Student: The target is a SPOR domain-containing protein from Rhodobacterales, and the site spans several strands with neighboring helix and loop residues. The binder is a nanobody, and both chains are numbered sequentially.

Target: MKASLSAEDAAVTAAIDAVSRQLSAAVTREVPADTIPKGTRLVQLGAFDSPEIAREQWDKLNRRFAVYLGSKDRVVQKATSGGRVFYRLRAMGFEDIADARRFCSALVSEKADCIPVVTR

Starting design: QVQLQESGGGSVQAGGSLTLSCAASGYPMSQMSFGWFRQAPGKENEGVAAISRKDGSTTYADSVKGRFTISRDNAKDTVYLRMNSLKPEDTAIYYCASGMEPGLSSDLYDYWGQGTQVTVSS

Predicted complex (target, then binder):
């Protein structure tokens, strides 16, 4: 049996977690996909059935990869394939292709999905 | 930088076979799903086959089911389209494309090759 936290330690831990989530949400900027100039370098992190699921995945990734993802803008882009609607999760804020590739290499080395893309 | 280069196109008699290759470079194959598309003169771009990066599952357009097979060899950084029982209506420029999610819609794909011509005579 592992040592358990006291009630006071658990409350402090929970408060720190709550503040951390609040601060992360407050600093996350979402850029509307239709405002992004063509030729902008992004990365794609996944594709999901709803924008809510895409944003949940962003929060999970941001906890794992805060050093990389914390300074990036979230992009949730609606797309259609075969009559089905889905939502791409992308990140914006890369200076060039090498920057995007370094970002994806870090994620892929930790078994997270990532591919550099360019808007059309 | 993901780069795709198709090869293996050419002329063949109806009923014949061809295999197209798509050499991929610049990104790990395990992170890329692929599709084959074709554009015949006067027609819109049509997705014909796709293969998933996750489980290798495949999807085919009804017009090519049973005749075309998409496959991938990650060790050789190559995607293939084996085309059997070719018909004159299969005449088109064939394009390899890659992206994160597989499917037959061109909007899924961010990287495209230059295309290779396939001509099927009667």
């Amino acid at each position: 049996m592992k040592a358990s936290l006291s009630a006071e330690d658990a409350a402090v831990t929970a408060a720190i977690d709550a503040v951390s989530r609040q601060l992360s949400a407050a600093v996350t900027r979402e850029v509307p996909a239709d405002t992004i100039p063509k030729g902008t370098r992004l990365v794609q992190l996944g594709a999901f059935d709803s924008p809510e699921i895409a944003r949940e995945q962003w929060d999970k990734l941001n906890r794992r990869f805060a050093v990389y993802l914390g300074s990036k803008d979230r992009v949730v882009q609606k797309a259609t394939s075969g009559g089905r609607v889905f939502y791409r999760l992308r990140a914006m804020g890369f200076e060039d292709i090498a920057d995007a590739r370094r970002f994806c290499s870090a994620l892929v080395s930790e078994k997270a999905d990532c591919i550099p893309v360019v808007t059309r | 930088q993901v780069q795709l280069q198709e090869s293996g196109g050419g002329s063949v008699q109806a009923g014949g076979s061809l295999t197209l290759s798509c050499a991929a470079s610049g990104y790990p194959m395990s992170q890329m799903s692929f599709g084959w598309f074709r554009q015949a003169p006067g027609k819109e771009n049509e997705g014909v086959a796709a293969i998933s990066r996750k489980d290798g599952s495949t999807t085919y357009a009804d017009s090519v089911k049973g005749r075309f097979t998409i496959s991938r060899d990650n060790a050789k950084d190559t995607v293939y389209l084996r085309m059997n029982s070719l018909k004159p209506e299969d005449t088109a420029i064939y394009y390899c494309a890659s992206g994160m999610e597989p499917g037959l819609s061109s909007d899924l794909y961010d990287y495209w090759g230059q295309g290779t011509q396939v001509t099927v005579s009667s």

Tutor: Every structure and binding outcome here is computed, and none is measured.

Student: Is the binder's Gln31→Leu variant worse at binding than the start?

Tutor: Yes, it's predicted to be far worse. In CDR1, Gln31 rests against target Val108 and hydrogen-bonds to the backbone of target Cys114. Leucine's side chain cannot make that bond, which may explain why no reliable pose emerges.

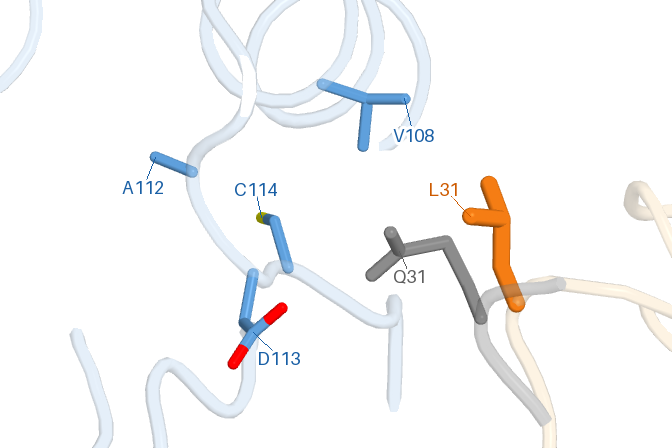
Gln31→Leu near target Val108 and Cys114, with the old side chain gray, the new one orange and target residues blue. The close-ups each come from a single predicted structure, whose polar contacts are dashed; a bond that most other predictions lack is treated as absent in the text.

Student: Is Tyr27→His a gain, a loss or neutral?

Tutor: A predicted gain, so it carries forward. This CDR1 residue still bonds to the target's Cys114 backbone and touches its Ile115 and Pro116, but stops packing against its Cys104 and Cys114. Binder Gln31 gains a hydrogen bond to target Asp113, so the smaller ring may let the loop settle better.

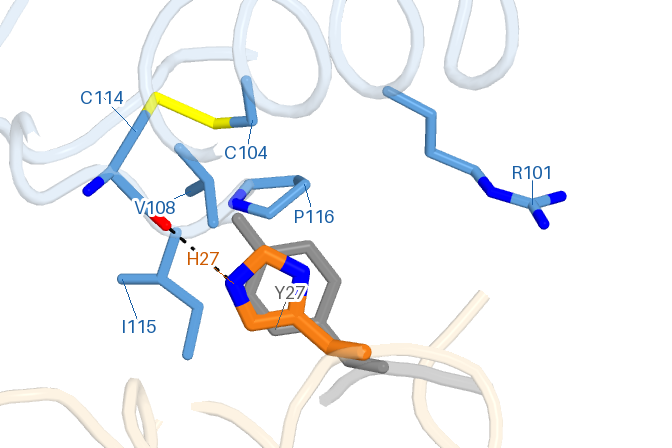
Tyr27→His beside target Cys104, Cys114, Ile115 and Pro116.

Student: Does Gln31→Leu with Ser106→Val weaken or strengthen binding?

Tutor: It greatly weakens predicted binding, leaving no dependable pose. Ser106 in CDR3 only grazes target Arg120, whereas Gln31 bonds to target Asp113 and Cys114. Leucine is the likelier cause, given its earlier result alone.

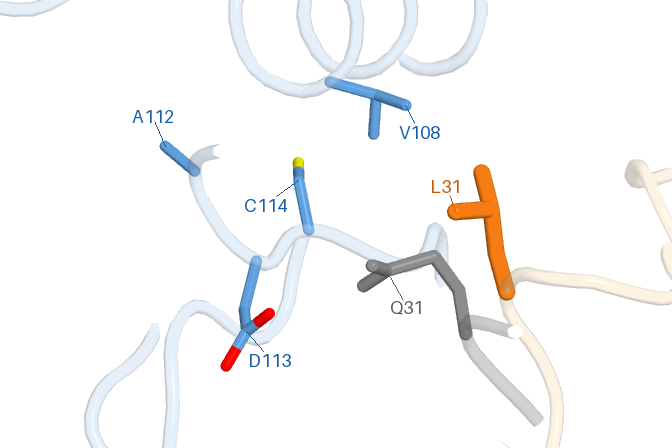
Gln31→Leu near target Val108, Asp113 and Cys114.

Student: What's the verdict on Asp107→Asn?

Tutor: No real predicted change, so Asp107 stays. This CDR3 residue keeps its bond to target Arg88 and loses the one to target Arg120. Both use its backbone, which may be why removing the charge matters little.

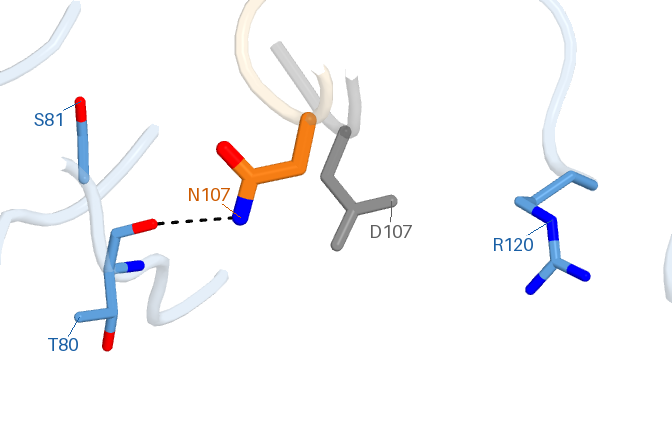
Asp107→Asn near target Thr80, Ser81 and Arg120.

Student: Is Leu108→Ala worse than the best design so far?

Tutor: Yes, it's modelled as worse. Leu108 in CDR3 lies against target Ser81 and Phe86 and bonds through its backbone to target Arg88. Alanine scarcely reaches that patch, probably leaving it underfilled, and binder Tyr109 loses its bond to target Arg120.

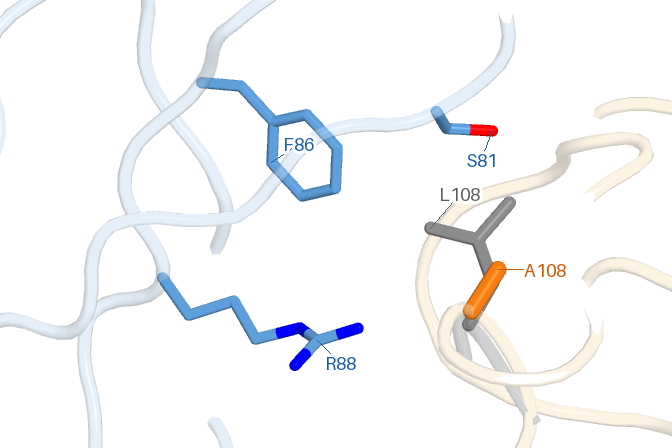
Leu108→Ala beside target Ser81, Phe86 and Arg88.

Student: How would you label Asp110→Glu: gain, loss or neutral?

Tutor: Neutral in the prediction, so Asp110 remains. Either acid at this CDR3 position pairs with target Arg90 and touches target Val117. Glutamate loses the salt bridge to target Arg120, which seems dispensable.

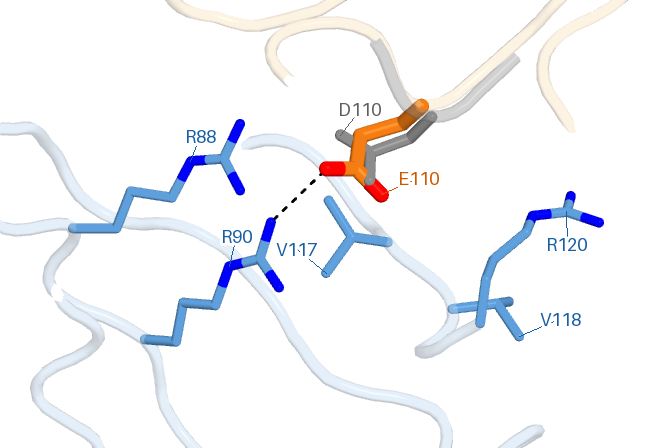
Asp110→Glu among target Arg90, Val117 and Arg120.

Student: Does Met100→Trp weaken or strengthen binding?

Tutor: Neither; predicted binding is steady, and methionine stays. From CDR3, it covers the target's Gln44, Leu45, Gly46, Asp113, Cys114 and Ile115. Tryptophan covers all but Cys114, so extra bulk seems tolerated without benefit.

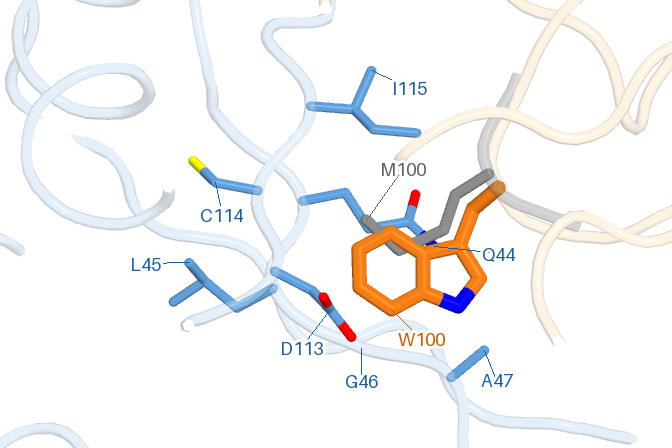
Met100→Trp against target Gln44, Leu45, Gly46 and Ile115.

Student: What's the verdict on Gly99→Ile with Asp110→Ser?

Tutor: Unfavorable: much weaker predicted binding, with no trustworthy pose. Gly99 in CDR3 only brushes target Ile115, while Asp110 pairs with target Arg90 and Arg120. Serine removes that charge and branched isoleucine might strain the loop, but their effects can't be separated.

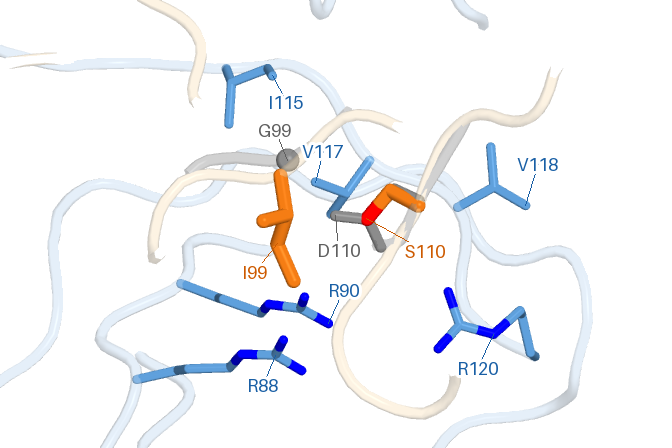
Gly99→Ile and Asp110→Ser laid onto the earlier design's pose, near target Arg90, Ile115 and Arg120.

Student: Is the candidate with Pro102→Ser and Ser105→Asp worse?

Tutor: No, it's predicted to be better, and both CDR3 substitutions are kept. Ser105 skims target Thr80 and Ser81, whereas Asp105 hydrogen-bonds to the target's Ser81 and Gly82 backbone. Binder position 102 makes no consistent contact either way. The new bonds plausibly help, though replacing a rigid proline could too.

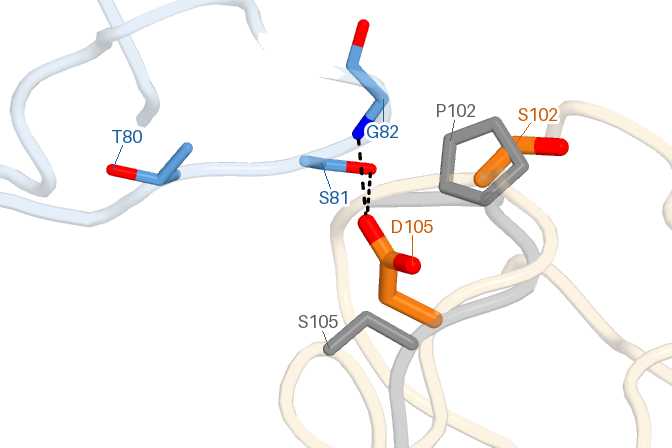
Pro102→Ser and Ser105→Asp, with target Thr80, Ser81 and Gly82.

Student: Gain, loss or neutral for His27→Tyr with Met100→Phe?

Tutor: A computed loss. Tyrosine keeps histidine's contacts, but phenylalanine lacks methionine's contact with target Cys114, and binder Gln31 lets go of target Asp113. That fits the earlier preference for histidine, although either substitution could contribute.

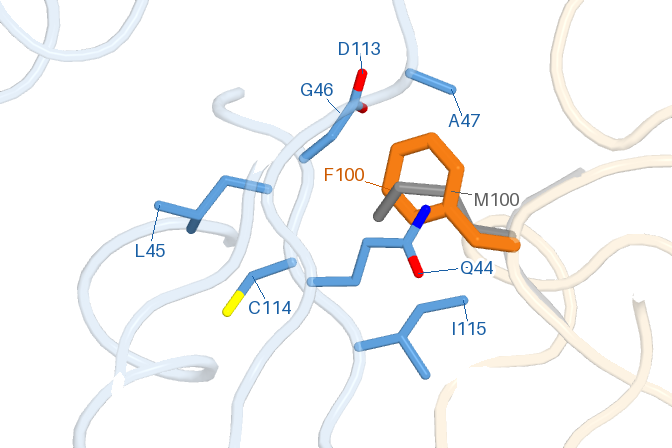
Met100→Phe near target Gln44, Gly46, Cys114 and Ile115.

Student: Does Arg53→Glu with Tyr109→Glu weaken or strengthen binding?

Tutor: It sharply weakens modelled binding, and the pose becomes uncertain. Arg53 in CDR2 forms a salt bridge with target Asp113, which glutamate would probably repel. Tyr109 in CDR3 bonds through its backbone to target Arg120, and replacing it may also hurt.

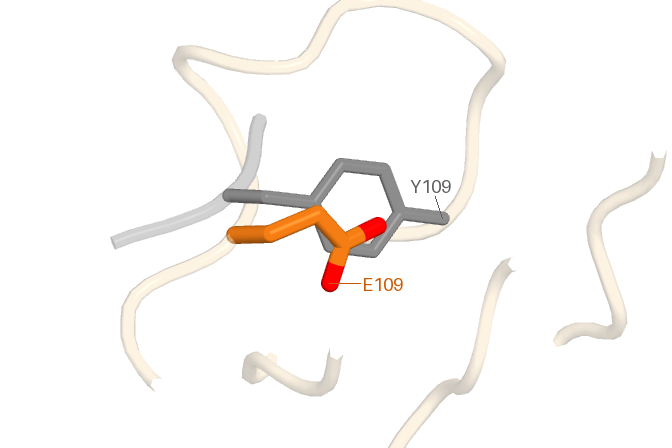
Tyr109→Glu, with no target residue close enough to draw.

Student: What's the verdict on Gly99→Met?

Tutor: Favorable: stronger predicted binding, making this the best design so far. A faint contact with target Ile115 gives way to one with target Arg88, which binder Leu108 now also presses against. Other contacts disappear, including binder Asp107's bond to that arginine. Methionine may steady CDR3, but the contacts don't clearly explain the gain.

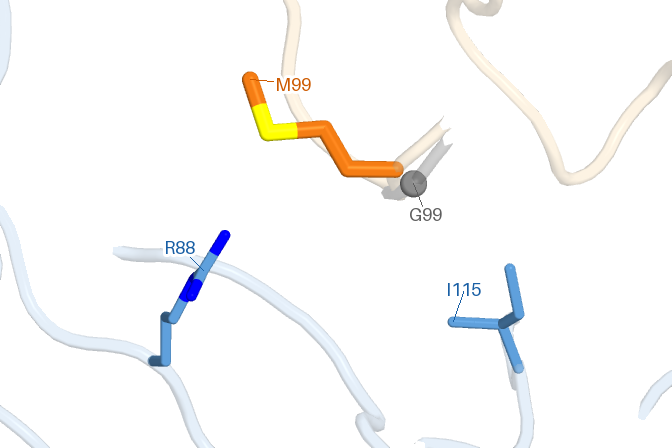
Gly99→Met near target Arg88 and Ile115.

Student: Is Leu108→Ile with Tyr109→Val worse at binding?

Tutor: Yes, far worse in the prediction, with no credible pose. Leu108 fits against target Ser81, Phe86 and Arg88, and both original residues make backbone bonds to target arginines. Side chains that branch near the backbone might distort this stretch, though neither substitution is isolated.

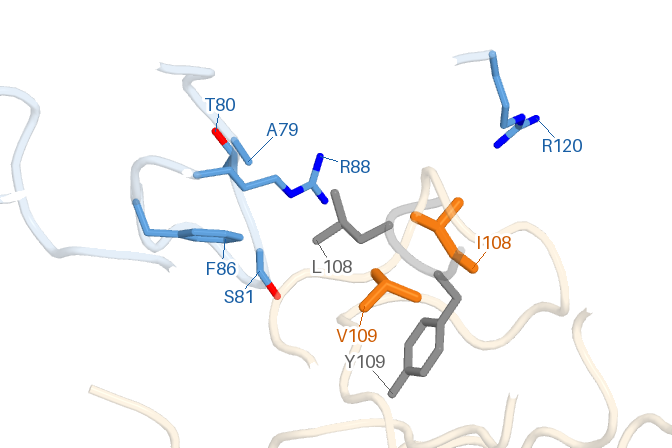
Leu108→Ile and Tyr109→Val near target Ser81, Phe86, Arg88 and Arg120.

Student: Is Leu108→Asp a gain, a loss or neutral?

Tutor: A large predicted loss. Aspartate hydrogen-bonds to target Ser81 and keeps the backbone bond to target Arg88, but gives up leucine's packing, including against target Phe86. Together with alanine's result, this suggests the patch needs nonpolar bulk.

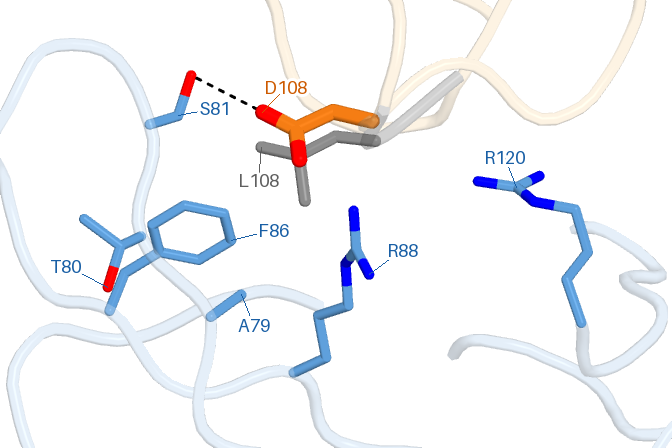
Leu108→Asp beside target Ser81, Phe86 and Arg88.

Student: Does Tyr109→Trp weaken or strengthen binding?

Tutor: It's expected to weaken it greatly, and the binder can't be placed reliably. Tyrosine's bond to target Arg120 uses backbone atoms that tryptophan also has, so the contacts don't explain this. Perhaps tyrosine supports the loop's shape.

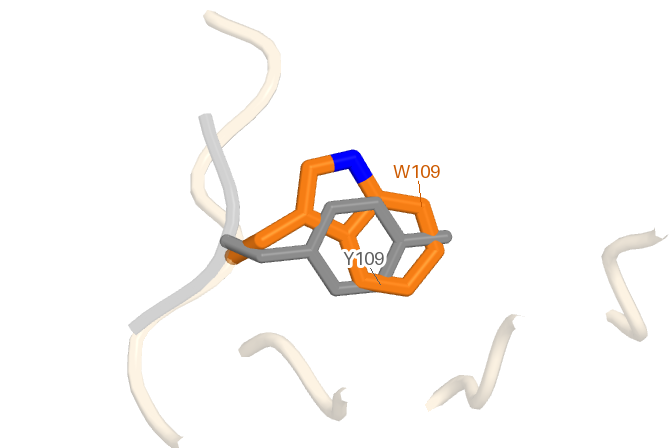
Tyr109→Trp laid onto the earlier design's pose, with no target residue close enough to draw.

Student: What's the verdict on His27→Tyr with Met99→Gly?

Tutor: Unfavorable: far weaker computed binding. Tyrosine adds packing against target Cys104 and Cys114, and glycine brushes target Ile115 again. However, binder Gln31 stops packing against target Asp113, as does binder Leu108 against target Arg88. Both substitutions undo earlier gains, and the added contacts apparently don't compensate.

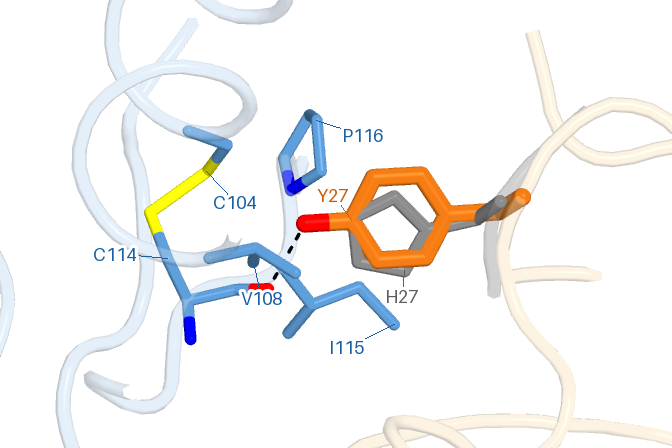
His27→Tyr beside target Cys104, Cys114, Ile115 and Pro116.

Student: Is Tyr109→Asn worse than the best design so far?

Tutor: Yes, it's predicted to be far worse. The backbone bond to target Arg120 gives way to glancing contacts with target Arg88 and Arg120. Binder Glu101 also loses its packing against target Ala47, and binder Tyr111 against target Ile115. These scattered losses again suggest that tyrosine organizes CDR3.

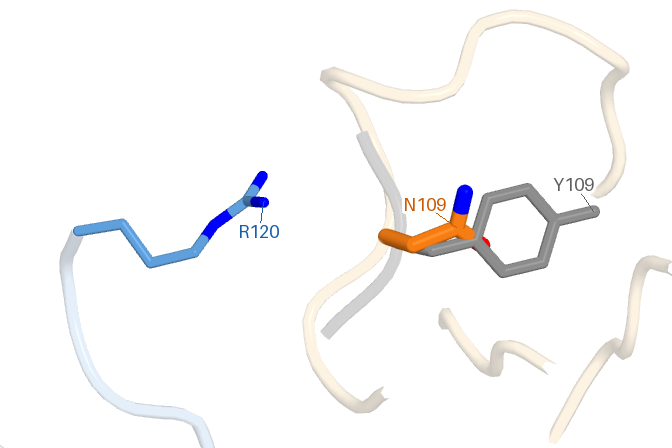
Tyr109→Asn near target Arg120.

Student: How would you label His27→Tyr with Tyr109→Arg?

Tutor: A large modelled loss, without a convincing pose. His27 bonds to target Cys114, and Tyr109 to target Arg120. Both substitutions are suspect, since histidine outperforms tyrosine at binder position 27 and every other candidate replacing Tyr109 fares badly.

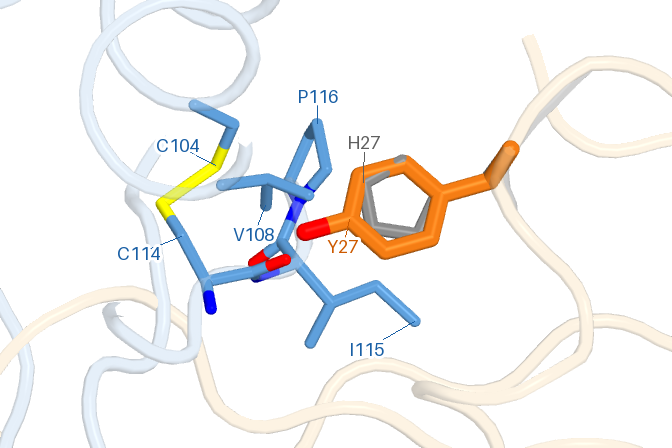
His27→Tyr laid onto the earlier design's pose, near target Cys114, Ile115 and Pro116.

Student: Which design is best overall?

Tutor: The one carrying Tyr27→His, Gly99→Met, Pro102→Ser and Ser105→Asp. It's predicted to bind far better than the start, with a confidently modelled interface.

Final design: QVQLQESGGGSVQAGGSLTLSCAASGHPMSQMSFGWFRQAPGKENEGVAAISRKDGSTTYADSVKGRFTISRDNAKDTVYLRMNSLKPEDTAIYYCASMMESGLDSDLYDYWGQGTQVTVSS

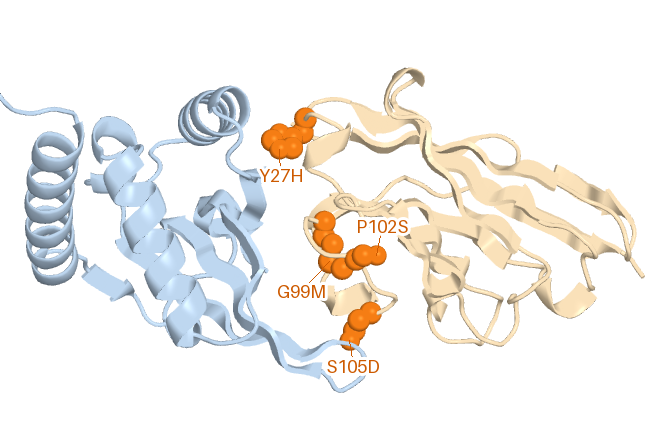
The final complex, with the target pale blue, the binder pale orange and side chains that differ from the start as orange spheres.

Student: What does this target want from a binder?

Tutor: Around target Asp113 and Cys114, the predictions favor polar partners: His27 and Gln31 for hydrogen bonds, and probably Arg53 for its positive charge. Along the target's strands, they favor nonpolar bulk at binder positions 100 and 108, and apparently an acid at 110 facing target Arg90. Binder Glu101 also pairs with target Arg88, though no candidate varies it.

They also favor binder Met99 and Tyr109, perhaps for loop shape, and Ser102 with Asp105 as a pair, although Asp105's bonds aren't among the final contacts. In the binder, they argue against leucine at 31, returning to tyrosine at 27, a small or acidic residue at 108, and replacing Tyr109, even with the larger aromatic tryptophan.